# A nanobody interface on the helix and strand edge of RaiA

The binder covered a surface of the bacterial ribosome-associated translation inhibitor RaiA made up mainly of its N-terminal strand, the neighbouring helix and the loop between them. The strand offered backbone groups for hydrogen bonding, while the helix presented small side chains followed by larger polar and charged ones.

Target sequence: MDVRITTRHVSLSDSFAAHATERAHKLAKYEPRLIAVDLIFEDDHGQFSTEARAEVPGIPTLVARATGTSKRKTLDEAMQKLGRRLRRERSKRVDHQAPPSGAVIGE

Starting nanobody: QVQLAESGGGLVQAGGSLRLSCAASGRTSSLFIMGWFRQAPGKERDFVAGIITGSGSAYYADSVKGRFTITRDNYKNTLYLQMDSLKPEDTAVYYCKGQGFGSTNDKTYSVWGQGTLVTVSS

Folding the sequences together gives this model.
């Protein structure tokens, strides 16, 4: 899938951009149909924010956000939230088409 | 800031090989990701392969893993896609993409090449 990085009033190191890209690619494990991930980084008076957007065919864009004082932790939180939303949306699609064969009771 | 030019497309029989090149010119040191995409007639543009320029880490779409190899020559500022075991479903226009940091601020940008056609006949 494509990874797009946008920054607003914040500079990223090469190593951070590489980490962000690798984290975004790991999201494909939750949804093989993932087309793209957009990562938007912003610094607002010392509070960093990450917005992560996932594009999947046939569903509205999924969005997750996190804020904090650590860029690495804030990115990781946003990626975790987006991963949970991707997993939930895939489960809804499977459930809508056909009920699971009794295996999903413990979600 | 950066210009990309693809070459190496053509007609090849199924099972054959081609090597695509993407020559980068201009402010190429600003690029942190480069990649290959393809668009078959009547379909959306799909990701094929990418490389993180700083670490050299490569990643692939599942449909091309084990058949395609992405590499980059830093001295020539050229991105390559080695395509082996080609199938008719690999027929598409192949695009080179770069993503980089702006020169005067903390904004990012993306740039695309013009594309090169690959046709795989059965």
């Amino acid at each position: 899938m494509d990874v797009r990085i946008t920054t607003r009033h914040v500079s990223l190191s090469d190593s951070f951009a590489a980490h962000a890209t690798e984290r975004a690619h790991k999201l494909a494990k939750y949804e093989p149909r993932l087309i793209a991930v957009d990562l938007i980084f912003e610094d607002d008076h010392g509070q960093f924010s990450t917005e992560a957007r996932a594009e999947v065919p046939g569903i509205p864009t999924l969005v997750a956000r996190a804020t904090g004082t650590s860029k690495r932790k804030t990115l990781d939180e946003a990626m975790q939230k987006l991963g949970r939303r991707l997993r939930r949306e895939r489960s809804k699609r499977v459930d809508h088409q056909a009920p699971p064969s009794g295996a999903v009771i413990g979600e | 800031q950066v210009q990309l030019a693809e070459s190496g497309g053509g007609l090849v029989q199924a099972g054959g090989s081609l090597r695509l090149s993407c020559a980068a010119s201009g402010r190429t040191s600003s690029l942190f990701i480069m990649g290959w995409f393809r668009q078959a007639p009547g379909k959306e543009r799909d990701f094929v392969a990418g490389i993180i320029t700083g670490s050299g880490s490569a990643y692939y779409a599942d449909s091309v893993k084990g058949r395609f190899t992405i590499t980059r020559d830093n001295y020539k500022n050229t991105l390559y896609l080695q395509m082996d075991s080609l199938k008719p479903e690999d027929t598409a226009v192949y695009y080179c993409k770069g993503q980089g940091f702006g020169s005067t601020n903390d904004k990012t940008y993306s740039v695309w090449g013009q594309g090169t056609l690959v046709t795989v006949s059965s």

All structures and binding changes came from a computational assessment of predicted interfaces, and none was measured. Residues are numbered sequentially along each chain, without an antibody numbering scheme. Each mutant was made from, and compared with, the current lead, initially the starting nanobody.

## CDR3 along the N-terminal strand

Once Q99N and F101I were introduced, the predicted interaction weakened sharply, and no reliable binding pose remained. Binder Q99 had hydrogen-bonded to the backbone of target V3 and I5 and rested against R4, while binder F101 lay on target L12 and A17. A shorter amide may have fallen short of the strand, and isoleucine lacks the broad face of a ring, but the two effects could not be separated.

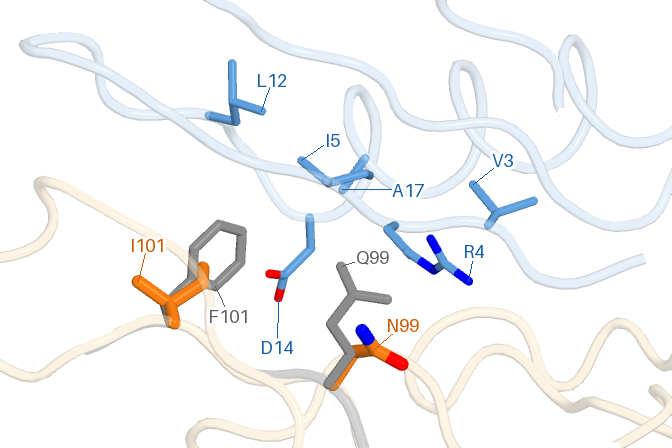
Q99N and F101I overlaid on the earlier pose near target V3, I5, L12 and A17, with old side chains in gray, new ones in orange and target residues in blue. The close-ups each come from a single predicted structure, whose polar contacts are dashed; some don't hold up in repeat predictions, and the text doesn't count them.

Following K107G, the binder was predicted to bind more tightly, and this mutant became the current lead. Both lysine and glycine only grazed target T7. Binder D106 lost its backbone hydrogen bond to T7, and binder T108 its packing against target I5, so the contacts did not explain the gain.

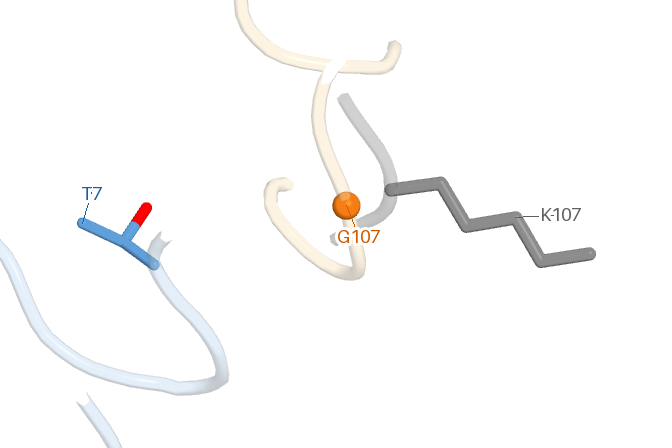
K107G beside target T7, with the old binder overlaid on the new pose.

## CDR1 and CDR2 across the strand and helix

Modelling placed F32I with D106T far below the current lead, with no dependable pose. Binder F32 had packed against target I5, whereas binder D106 only brushed target T7, R8 and H9. Loss of the aromatic ring seemed the likelier cause, although this pair did not isolate it.

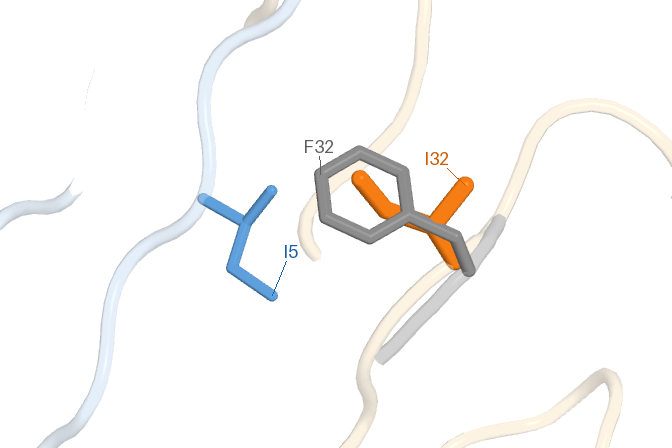
F32I near target I5, overlaid on the earlier pose.

With F32E alone, the computed interaction weakened greatly, and the binder could not be placed with confidence. The mutation replaced the ring lying against target I5 with a carboxylate, which is costly to strip of water and probably suited this nonpolar contact poorly.

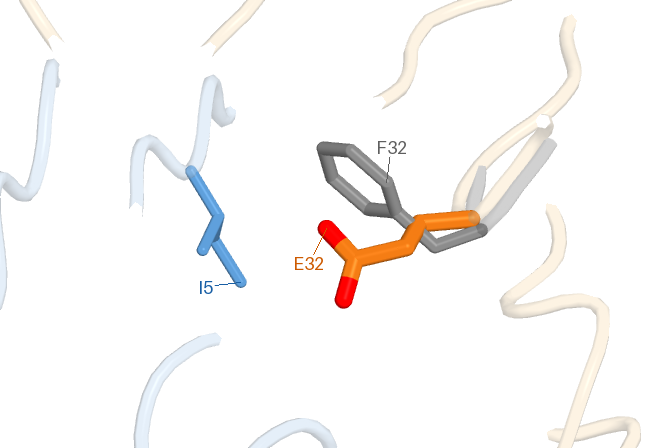
F32E near target I5, overlaid on the earlier pose.

After I52V, the binder was expected to hold the target more tightly, and the mutation was carried forward. In CDR2, isoleucine had touched target A18, while valine lay against both A18 and T21. Binder S57 gained a hydrogen bond to target E22, and binder T108 regained its packing on target I5. The smaller branched side chain may have let the loop settle better against the helix.

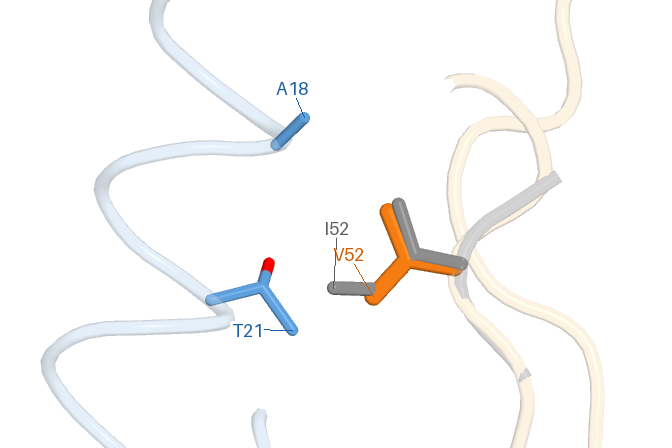
I52V beside target A18 and T21, with the old binder overlaid on the new pose.

The prediction for F32A with Y59N fell far below the current lead and gave no trustworthy pose. Binder F32 had covered target I5, and binder Y59 had leaned on target H25. Both mutations removed an aromatic surface, and either could have caused the loss.

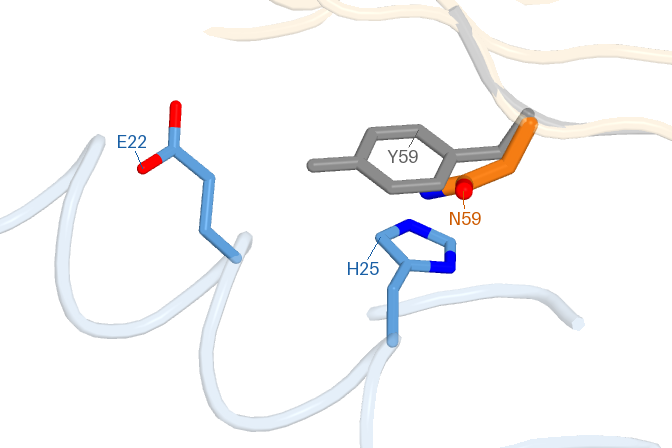
Y59N near target E22 and H25, overlaid on the earlier pose.

## The CDRs around the strand edge and helix face

Once S55K and T108I were introduced, the modelled interaction weakened severely, leaving the pose uncertain. Binder S55 had scarcely reached target E22, but binder T108 had both packed against target I5 and hydrogen-bonded to its backbone. Isoleucine has no hydroxyl for that bond, a plausible cause that was not tested alone.

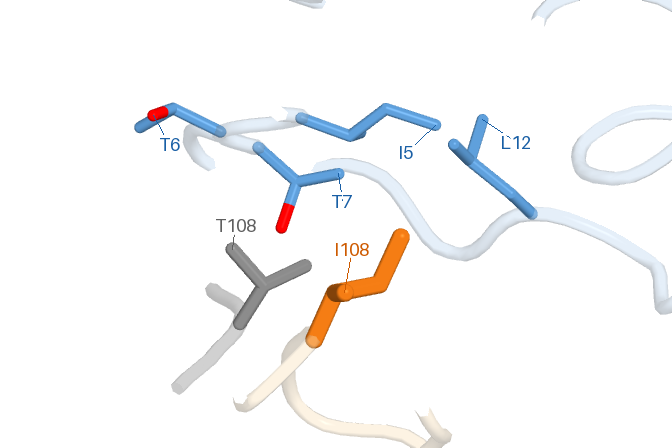
T108I with target I5, T6, T7 and L12.

Following D106S, the binder was predicted to bind about as tightly as the current lead, which was retained. Neither side chain made a persistent target contact, suggesting that the charge mattered little in this pose.

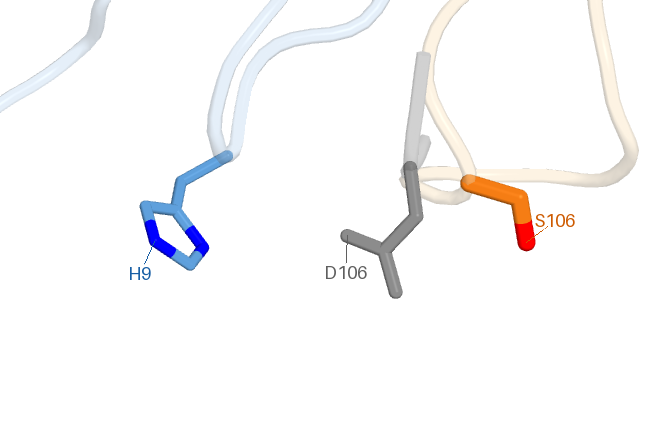
D106S with target H9.

Modelling ranked F32D with I33L far below the current lead and found no convincing pose. Binder F32 had rested on target I5, while binder I33 only skimmed target V3 and T21. The result echoed F32E and was consistent with poor tolerance of an acid at position 32, although leucine may have contributed.

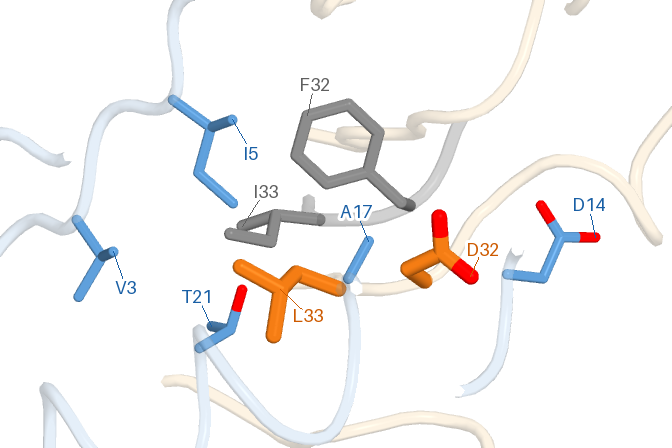
F32D and I33L with target V3, I5, D14, A17 and T21.

When S57K and Q99Y were introduced, the predicted interaction strengthened, and both entered the current lead. Binder K57 formed a salt bridge with target E22 in place of serine's hydrogen bond. Binder Y99 gave up glutamine's bonds to the strand backbone, instead packing against target V3, T21 and H25 and hydrogen-bonding to H25.

The pose also shifted. Binder F32 moved from target I5 to A18, which binder I33 now also contacted. In the framework, F37 moved from target D2 to H25, and F47 left target M1. Fuller engagement of the helix may have explained the gain, but neither mutation could be credited alone.

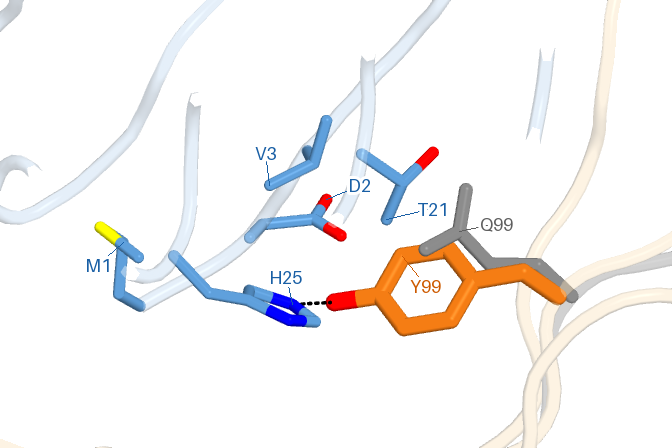
Q99Y among target V3, T21 and H25, with the old binder overlaid on the new pose.

Following I33V and D106N, the binder was expected to bind more tightly, and both mutations were kept. Binder V33 lay against target A18 and T21 as isoleucine had, and binder N106 preserved the main-chain hydrogen bond that D106 made with target T7 in the shifted pose. Binder F32 gained contact with target D14. A closer fit to the helix was possible, but the unchanged contacts at the mutated sites left the cause unclear.

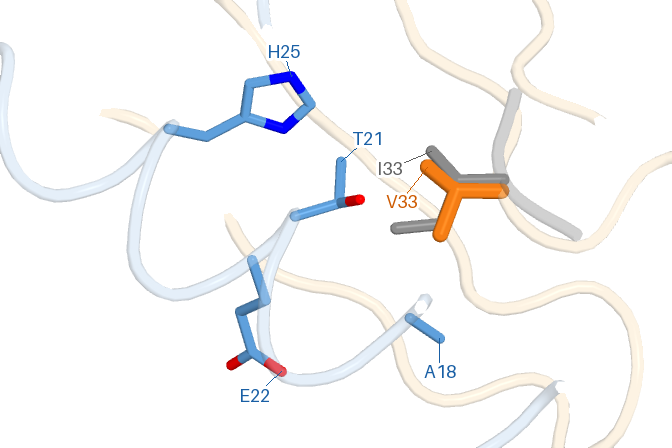
I33V with target A18, T21, E22 and H25.

## CDR3 between the helix, loop and N-terminus

The computed ranking put Y99F with N105V far below the current lead, without a reliable pose. Phenylalanine lacked the hydroxyl with which binder Y99 could bond to target H25. Binder N105 had made a backbone hydrogen bond to target T7, and a branched valine might have distorted that stretch of CDR3. Either change could have been responsible.

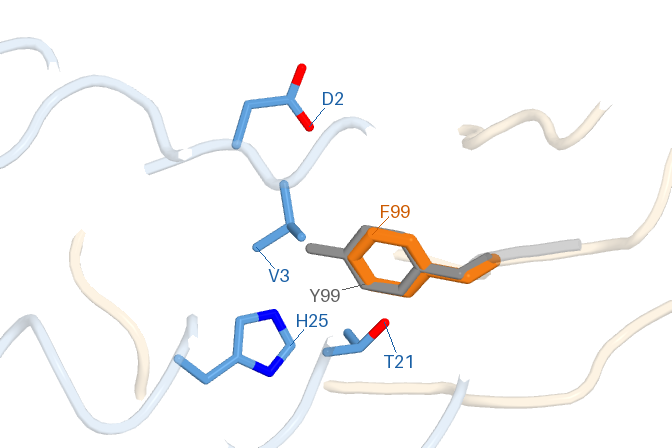
Y99F near target V3, T21 and H25, overlaid on the earlier pose.

Once T108N and S110D were introduced, the predicted interaction weakened drastically, and no clear pose emerged. Binder T108 had held target I5 through main-chain pairing, a further hydrogen bond to its backbone, and packing. Binder S110 had lain at the fringe of target D2. Asparagine may have fitted the strand poorly, and aspartate may have repelled D2.

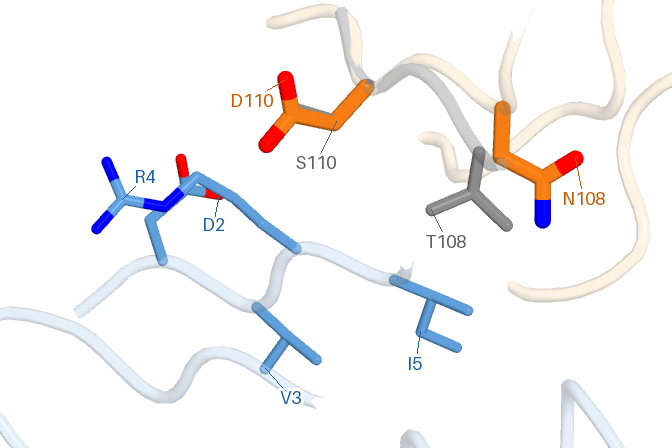
T108N and S110D near target D2, V3, R4 and I5, overlaid on the earlier pose.

After F101Y, the binder was predicted to bind less tightly. Binder F101 had packed across target L12, S13, D14 and A17, whereas tyrosine instead hydrogen-bonded to the backbone of L12. Accommodating the hydroxyl apparently cost more in packing than the new bond returned.

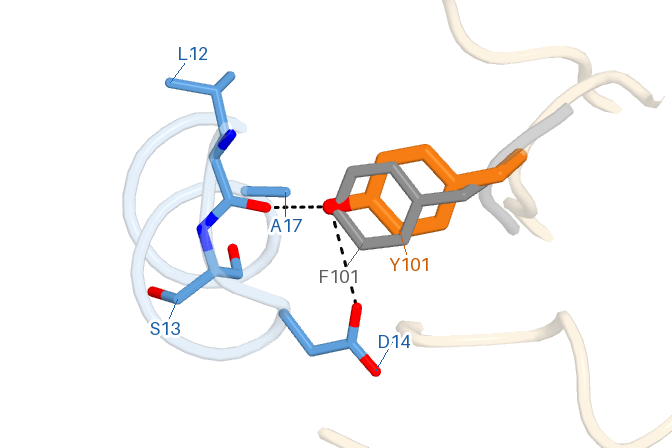
F101Y with target L12, S13, D14 and A17.

Modelling placed K57R with Y99P far below the current lead and could not settle on a pose. Binder K57 had paired with target E22 close to the like-charged K26, and arginine could in principle have kept that salt bridge. Proline removed the ring contacting target V3, T21 and H25 and constrained the backbone, making it the likelier, though unproven, cause.

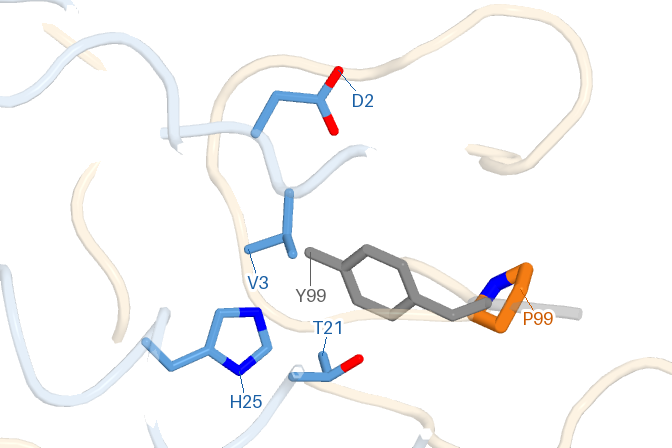
Y99P near target V3, T21 and H25, overlaid on the earlier pose.

With K97Q, the computed interaction weakened. The salt bridge from binder K97 to target D2 became a hydrogen bond from a neutral amide. New contacts from binder E44 to target R33 and P57 evidently did not compensate, suggesting that the charge pairing mattered.

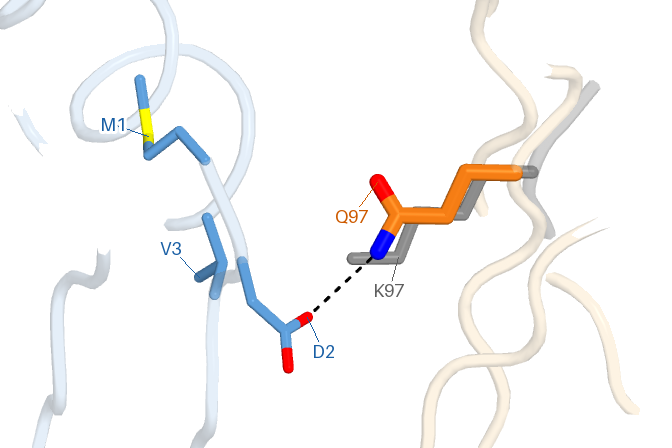
K97Q with target M1, D2 and V3.

## The interface as a whole

The best design carried I33V, I52V, S57K, Q99Y, D106N and K107G. It was predicted to bind far better than the starting nanobody, through a confidently modelled interface.

Final sequence: QVQLAESGGGLVQAGGSLRLSCAASGRTSSLFVMGWFRQAPGKERDFVAGIVTGSGKAYYADSVKGRFTITRDNYKNTLYLQMDSLKPEDTAVYYCKGYGFGSTNNGTYSVWGQGTLVTVSS

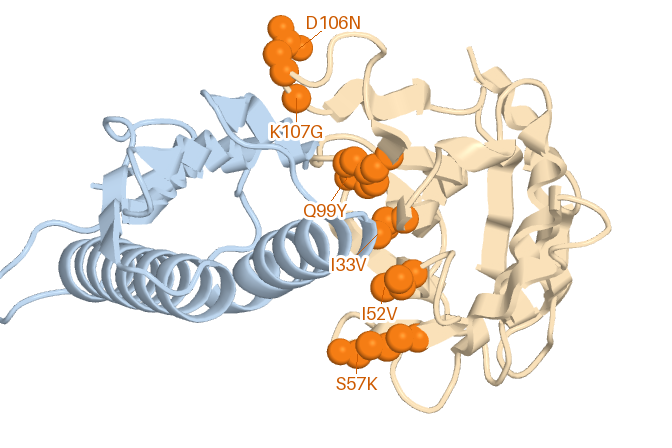
The final complex, with the target in pale blue, the binder in pale orange and side chains that differ from the start as orange spheres.

The predictions favored a binder that laid aromatic rings along the target's helix and adjoining loop: F32 on D14, A17 and A18, F101 on L12 to D14 and A17, and Y59 and Y99 around H25, supported by framework F37 and F47. Compact valines at binder positions 33 and 52 suited the area around target A18, although only I52V was tested alone. Lysines at binder positions 57 and 97 complemented target E22 and D2. Along the strand, binder T108 supplied both hydrogen bonding and packing at target I5, while positions 105 and 106 made backbone hydrogen bonds with target T7, and glycine was preferred to lysine at 107.

Single mutations argued against an acid at binder position 32, an added hydroxyl at 101 and loss of the positive charge at 97. With less certainty, paired mutations argued against removing the ring at 32 or 59, or replacing Y99 or T108.